# Side-chain substitutions in a minibinder against a DUF305 protein

The target is a DUF305 domain-containing protein from a viral metagenome: MTNDVTNIRNSLGKLYISTIMAFLMGIVEVMMHDFYSGVLSLQYYIPLFVILGTLYYLYKKQYKVNDKEYLNEMIEHHSMALLTSDEILKKTKDDNMILLADSIIKGQQKEISIMKQMVQNMS

The starting minibinder has 78 residues: SEAARAHGRHYGSVLRASVEVLLNLIEASVREGADPEVIDTLAEPARYGIDVSRRLAEPDELPPVEALARRLERILAQ

Predicted structure:
């Protein structure tokens, strides 16, 4: 679902993949011509591989940016769950519900703190 | 020598096409508000590809190369 590693922002992630594929196909095209021509044309491979490496690096780094977006969304979801848990604590008389809501609050507050720290370290 | 010239023109064409696709990515990244550091990192390989394309270009191939260079400048000026 939204936690799929390949689920990057729709338009930009697709463009990264398409661009990577274009350079891979460029390398294949150069290789095919070298094979049929019996020549090794290093001056053409080097720029294609350098650009591909940079794209791969940024694609991996964009995965960290996608991680940042994921974390910010999860912080928001956890914060909403805290509000719901606080509301049930005000209304419930059931001791088991109180224990559950307290446990949820503590766990989610800890997770929010961790996620905020992780987001802060990504800058 | 005719075969070598045709070979070089083919590779130049491949590199220019690939750079154009990279410029599409840079342009979209600017539109989406990507971090300036990411834009700069993408721009460097684009400049490199344009420079190599310029070195490989015969005189009649230079206009498409310079068009790529001007396009990159326009994208980065946004």
């Amino acid at each position: 679902m939204t936690n799929d590693v390949t689920n990057i922002r729709n338009s930009l992630g697709k463009l990264y993949i398409s661009t990577i594929m274009a350079f891979l196909m460029g390398i294949v095209e150069v290789m095919m011509h070298d094979f049929y021509s019996g020549v090794l044309s290093l001056q053409y491979y080097i720029p294609l591989f350098v650009i591909l490496g940079t794209l791969y690096y940024l694609y991996k780094k964009q995965y960290k940016v996608n991680d940042k977006e994921y974390l910010n969304e999860m912080i928001e979801h956890h914060s909403m769950a805290l509000l719901t848990s606080d509301e049930i604590l005000k209304k419930t008389k059931d001791d088991n519900m109180i224990l559950l809501a307290d446990s949820i609050i503590k766990g989610q507050q800890k997770e929010i703190s961790i996620m905020k720290q992780m987001v802060q370290n990504m800058s | 020598s005719e075969a070598a010239r045709a070979h070089g023109r083919h590779y130049g064409s491949v590199l220019r096409a690939s750079v154009e696709v990279l410029l599409n990515l840079i342009e979209a990244s600017v539109r989406e508000g990507a971090d300036p550091e990411v834009i700069d990192t993408l721009a460097e390989p684009a400049r490199y590809g344009i420079d190599v394309s310029r070195r490989l270009a015969e005189p009649d191939e230079l206009p498409p190369v310079e068009a790529l260079a001007r396009r990159l400048e326009r994208i980065l000026a946004q």

The site is mostly helical. Binder helix 1 runs from target Leu15 and Tyr16, past Phe23, to a more polar patch around Glu29, His33 and Asp34. Binder helix 2 lies along the target stretch from Gln43 to Leu58.

All structures and binding effects described here, however plausible, are computed rather than measured. Each trial modifies the incumbent, the best design so far, and every substitution is in the binder.

## 1. p.Val21Ser

After p.Val21Ser, the binder is predicted to bind tighter. On helix 1, valine rests against target Thr19 and Ala22, which the smaller, polar serine only grazes. Elsewhere, binder Val38 gains contact with target Gln62. Less bulk may let the helices settle more favorably. Ser21 is carried forward.

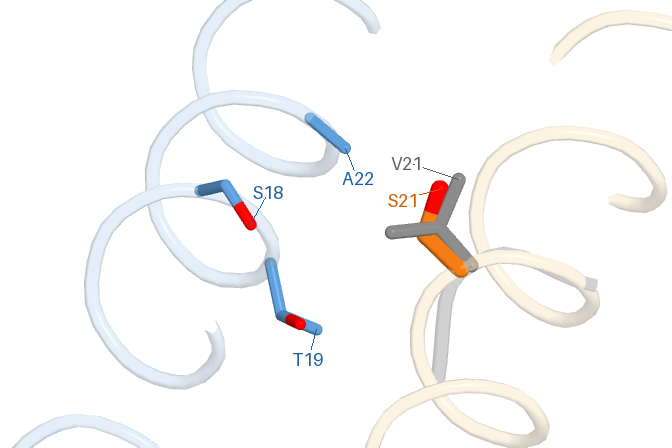
p.Val21Ser, with the old side chain in gray, the new one in orange, and target Ser18, Thr19 and Ala22 in blue. Each close-up shows one of several predicted models, with close polar atoms joined by dashes; the text goes by what most predictions agree on, which may be fewer bonds.

## 2. p.Leu15Ala

Upon p.Leu15Ala, the complex is expected to form far less readily. This helix 1 leucine sits against target Pro47 and Leu48, whereas alanine keeps no lasting contact. Binder Gly8 and Tyr11 also lose hydrogen bonds, although Ser21 gains one. The leucine probably both buries nonpolar surface and positions its neighbors, and it stays.

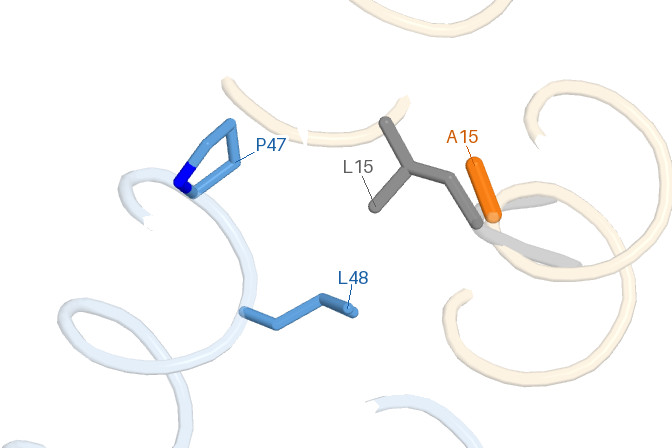
p.Leu15Ala beside target Pro47 and Leu48.

## 3. p.Gly8Phe and p.Leu15Ile

Modelled engagement of the target by the p.Gly8Phe, p.Leu15Ile variant wanes. On helix 1, phenylalanine trades Gly8's backbone hydrogen bond to target Tyr44 for packing against that residue. Isoleucine keeps target Leu48 but exchanges Pro47 for Tyr44. Either change could be responsible, and neither is kept.

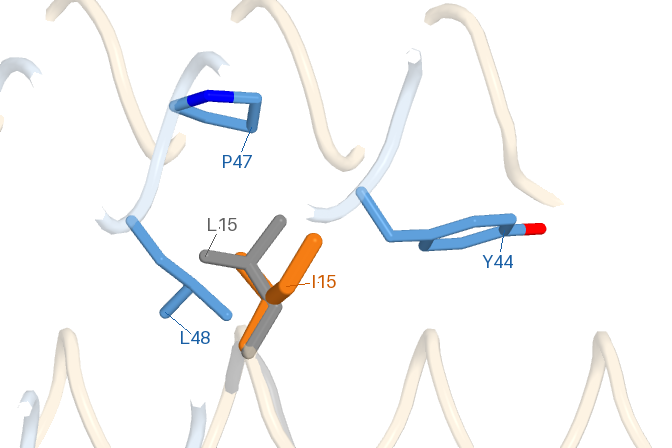
p.Leu15Ile with target Tyr44, Pro47 and Leu48.

## 4. p.Leu25Ile

With the incumbent as the baseline, p.Leu25Ile sharply lowers predicted affinity. Binder Leu25, on helix 1, meets target Leu15 and Tyr16. Isoleucine keeps both and adds target Thr19 and Leu55, so the contacts do not explain the loss. Its beta-branching, a fork next to the backbone, may fit this helical position poorly. Leu25 stays.

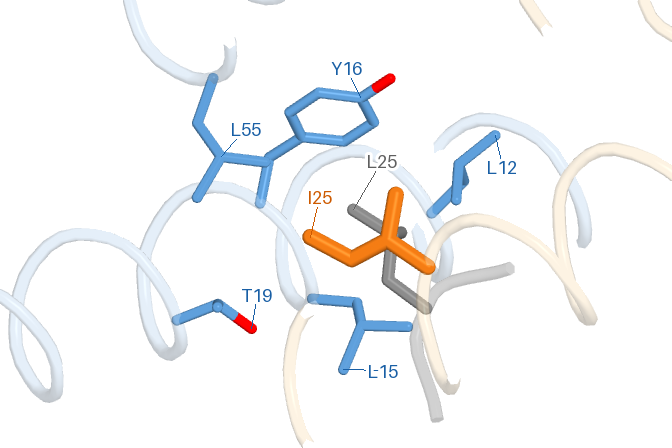
p.Leu25Ile among target Leu15, Tyr16, Thr19 and Leu55.

## 5. p.His7Gln

On this prediction, p.His7Gln would make binding stronger. Early in helix 1, histidine lies against target His33 and Ser37 and hydrogen-bonds to the serine. Glutamine keeps that bond and adds one to the backbone of target His33, while binder Val38 loses target Gln62. A flexible amide may suit this polar patch better than a rigid ring. Gln7 joins Ser21 in the incumbent.

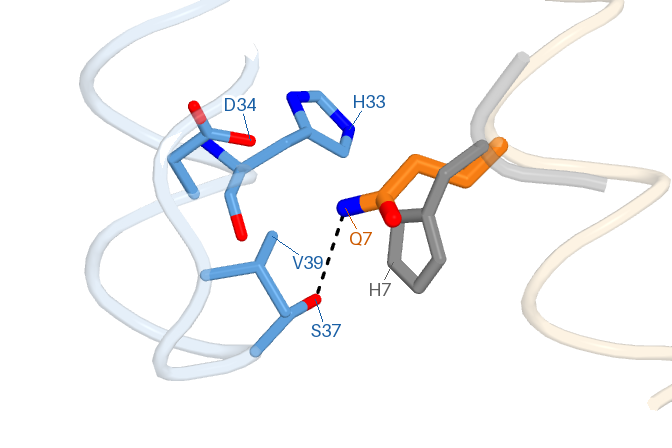
p.His7Gln near target His33, Asp34 and Ser37.

## 6. p.Gly12Ile

After p.Gly12Ile, the binder is predicted to bind more loosely. This helix 1 glycine hardly reaches target Tyr44, while isoleucine presses against it. The added bulk may crowd a residue already engaged by binder Gly8 and Tyr11. Gly12 remains.

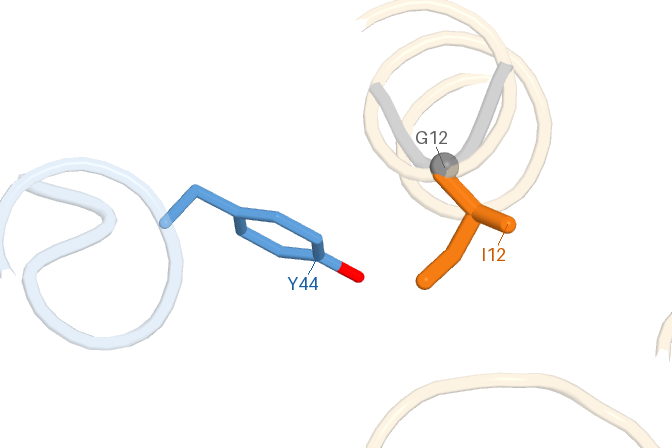
p.Gly12Ile beside target Tyr44.

## 7. p.Gln7Met and p.Glu32Asp

Upon p.Gln7Met and p.Glu32Asp, the complex is expected to form less readily. Methionine touches target Ser37 but cannot reproduce glutamine's hydrogen bonds. At the other end of helix 1, glutamate lies against target Ile8, whereas the shorter aspartate only brushes Ile8 and Leu12. Both losses may contribute, and the incumbent stands.

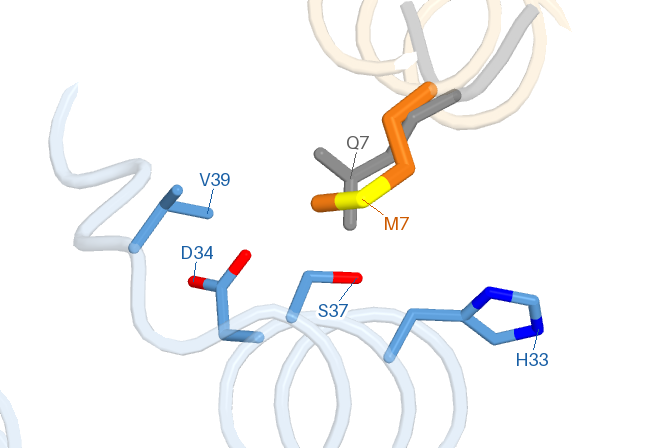
p.Gln7Met near target His33, Asp34 and Ser37.

## 8. p.Leu25Tyr and p.Thr41Tyr

Modelled engagement by the p.Leu25Tyr, p.Thr41Tyr variant persists about unchanged. Binder Tyr25 keeps target Leu15 and Tyr16 and swaps Thr19, which leucine touches in this incumbent, for Leu12. On helix 2, Tyr41 retains target Leu58 and adds Thr54 and Tyr57. The two rings may each be tolerated, or their effects may cancel. Neither is adopted.

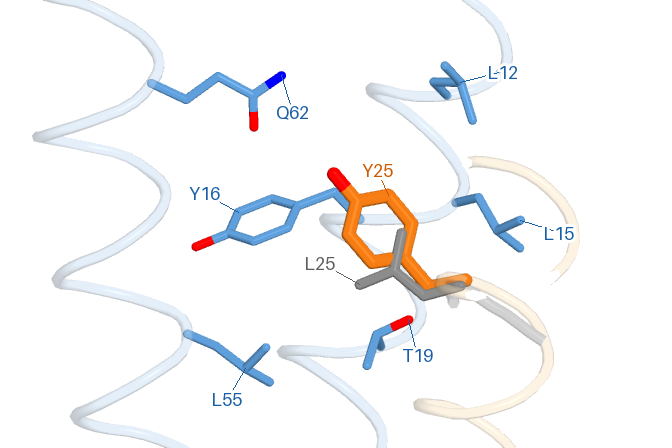
p.Leu25Tyr among target Leu12, Leu15, Tyr16 and Thr19.

## 9. p.Tyr48Val

Relative to the incumbent, p.Tyr48Val greatly lowers predicted affinity. From helix 2, tyrosine covers target Pro47, Val50 and Ile51, while valine makes no stable contact. This nonpolar patch seems to require reach as well as hydrophobicity. Tyr48 stays.

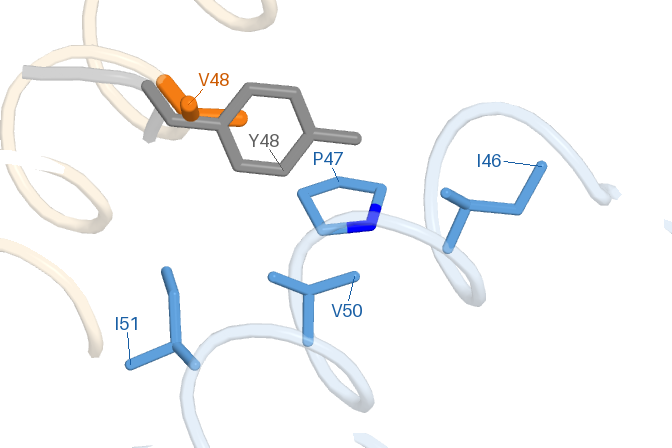
p.Tyr48Val facing target Pro47, Val50 and Ile51.

## 10. p.Tyr11Leu and p.Ser21Phe

On this prediction, p.Tyr11Leu with p.Ser21Phe would make binding weaker. Tyr11, on helix 1, hydrogen-bonds to the target's Asp34 side chain and to the backbone at Val30 and Asp34. Leucine still meets target Val30, His33 and Tyr44 but forms none of these bonds. Phe21 restores packing against target Thr19 and Ala22. The missing bonds are a plausible cause, though the substitutions are not separated. Both are dropped.

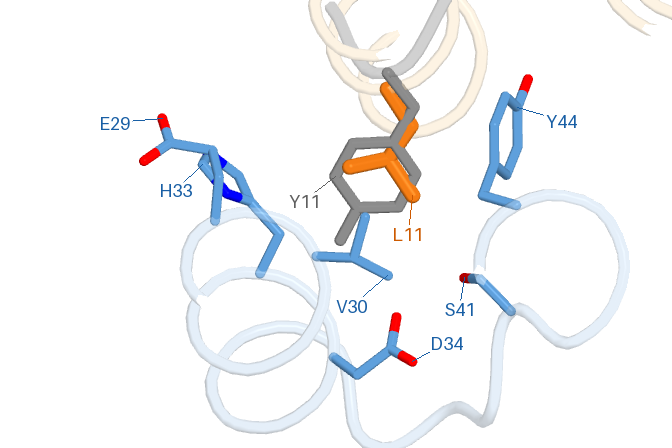
p.Tyr11Leu among target Val30, His33, Asp34 and Tyr44.

## 11. p.Tyr11Phe

After p.Tyr11Phe, the binder is predicted to bind much more loosely. Only a hydroxyl is removed, and the ring contacts target Val30, Tyr44 and Leu48. Yet tyrosine's hydrogen bonds vanish, as do those of binder Gln7. The hydroxyl appears to anchor this part of helix 1 to the polar patch. Tyr11 remains.

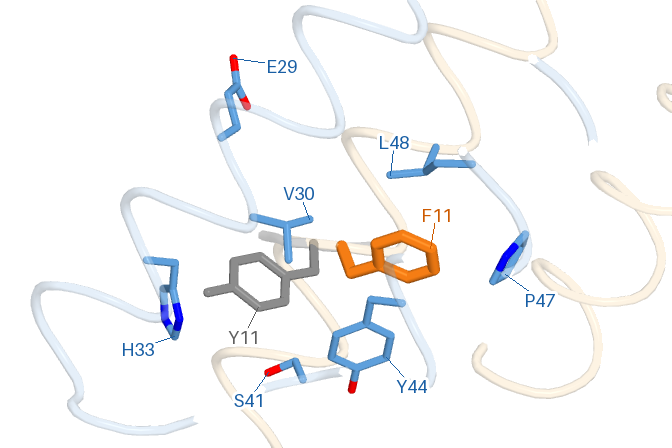
p.Tyr11Phe among target Val30, His33, Tyr44 and Leu48.

## 12. p.Tyr11Trp and p.Tyr48Val

Upon p.Tyr11Trp and p.Tyr48Val, the complex is expected to form far less readily. The binder cannot be placed reliably, so its new contacts are unknown. The pair removes both Tyr11's hydroxyl and the ring covering target Pro47. Since p.Tyr48Val is very costly alone, tryptophan's share cannot be judged. Neither is kept.

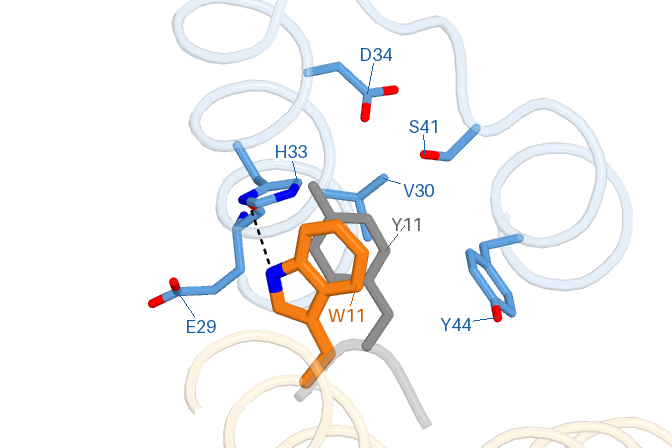
p.Tyr11Trp with target Val30, His33, Asp34 and Tyr44.

## 13. p.Leu25Val

Modelled engagement by the p.Leu25Val variant weakens. Valine retains leucine's contacts with target Leu15, Tyr16 and Thr19 and adds Leu55, so no lost contact accounts for the result. Like isoleucine, it is beta-branched, which supports the inference that shape matters here. Leu25 is retained.

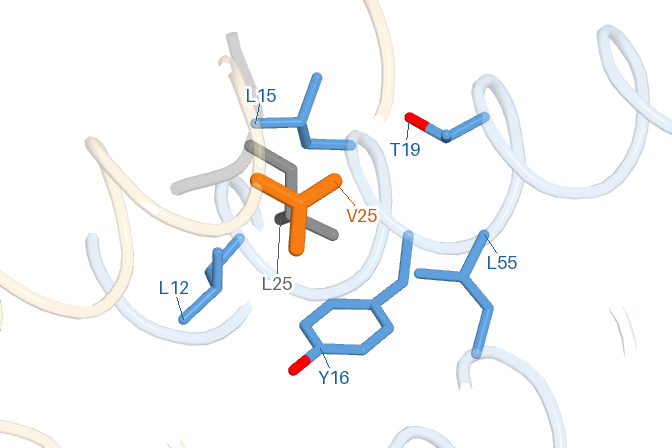
p.Leu25Val among target Leu15, Tyr16, Thr19 and Leu55.

## 14. p.Leu15Tyr

With the incumbent as the baseline, p.Leu15Tyr steeply lowers predicted affinity. In this incumbent, binder Leu15 contacts target Leu48. Tyrosine adds target Tyr44 and Pro47, including a hydrogen bond to the Tyr44 backbone, but binder Gln7 and Gly8 lose their hydrogen bonds. The larger ring may push the start of helix 1 out of position. The leucine stays.

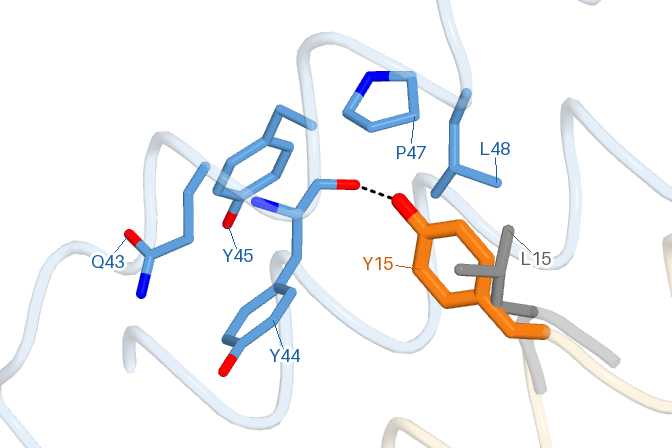
p.Leu15Tyr beside target Tyr44, Pro47 and Leu48.

## 15. p.Leu56Asn

On this prediction, p.Leu56Asn would leave binding about the same. On helix 2, leucine meets target Gln43 and Tyr44, and asparagine keeps only Tyr44. Binder Leu15, Leu22 and Val38 gain packing while Gly8 loses its hydrogen bond. The position seems to tolerate a polar side chain, but asparagine is not adopted.

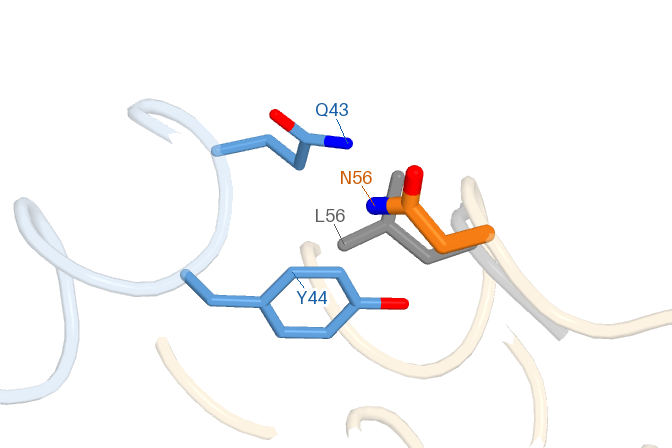
p.Leu56Asn beside target Gln43 and Tyr44.

## 16. p.Tyr48Thr

After p.Tyr48Thr, the binder is predicted to bind far more loosely. Threonine loses the ring's hold on target Pro47, Val50 and Ile51. It fares like the similarly shaped but nonpolar valine, suggesting that size and shape matter more than polarity. Tyr48 remains.

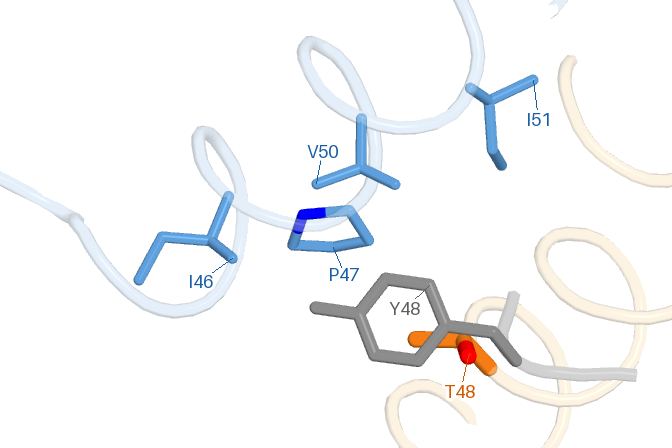
p.Tyr48Thr facing target Pro47, Val50 and Ile51.

## 17. p.Val19Ile and p.Leu56Glu

Upon p.Val19Ile and p.Leu56Glu, the complex is expected to form more readily. On helix 1, Ile19 only skims target Phe23, as valine does. Glu56 preserves leucine's contacts with target Gln43 and Tyr44.

The differences lie elsewhere. Binder Gln7 gains a hydrogen bond to target Asp34, binder Leu15 and Leu22 reach target Tyr44 and Ile51 respectively, and binder Tyr48 loses target Val50. The interface may settle slightly differently, but neither substitution can be credited alone. Both are carried forward.

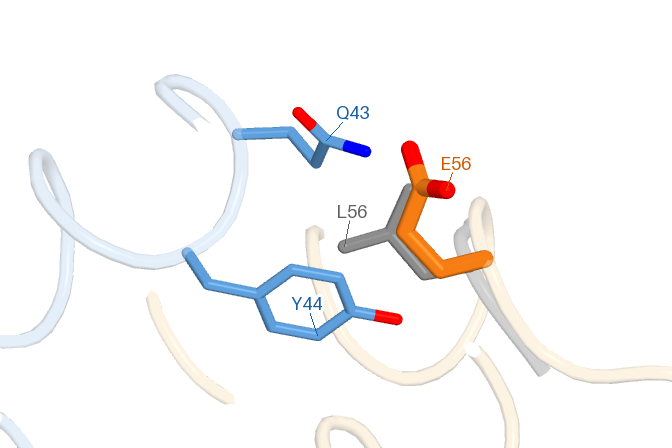
p.Leu56Glu beside target Gln43 and Tyr44.

## The resulting design

The best design overall combines p.His7Gln, p.Val19Ile, p.Val21Ser and p.Leu56Glu: SEAARAQGRHYGSVLRASIESLLNLIEASVREGADPEVIDTLAEPARYGIDVSRREAEPDELPPVEALARRLERILAQ

Its predicted binding is far better than the starting design's, and its interface is modelled with confidence.

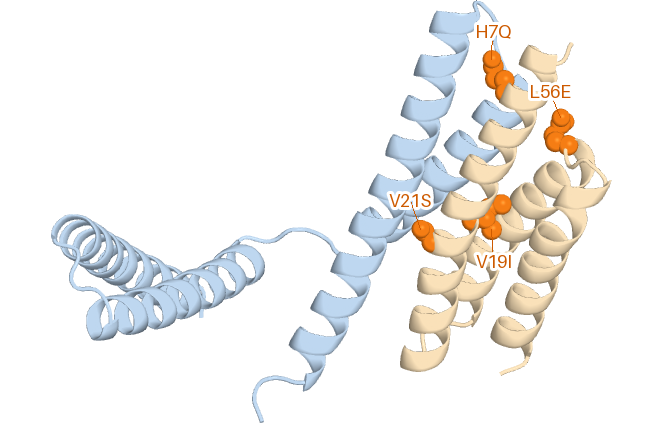
The whole final complex, with the target in pale blue, the binder in pale orange and the side chains that differ from the start as orange spheres.

## What this target wants from a binder

The predictions favor an interface carried by binder Tyr11, Leu15, Leu25 and Tyr48. Position 11 calls for tyrosine, with its hydrogen bonds to target Val30 and Asp34. Position 15 prefers a medium-sized nonpolar side chain against target Leu48. Position 25 suits leucine against target Leu15 and Tyr16, and position 48 does best with a large ring over target Pro47.

Around these, the predictions favor a hydrogen-bonding glutamine at binder position 7, a small serine at 21, and Ile19 together with Glu56. They argue against removing the hydroxyl at 11, adding bulk at 12, going much smaller or larger at 15, beta-branching at 25, and shortening the side chain at 48.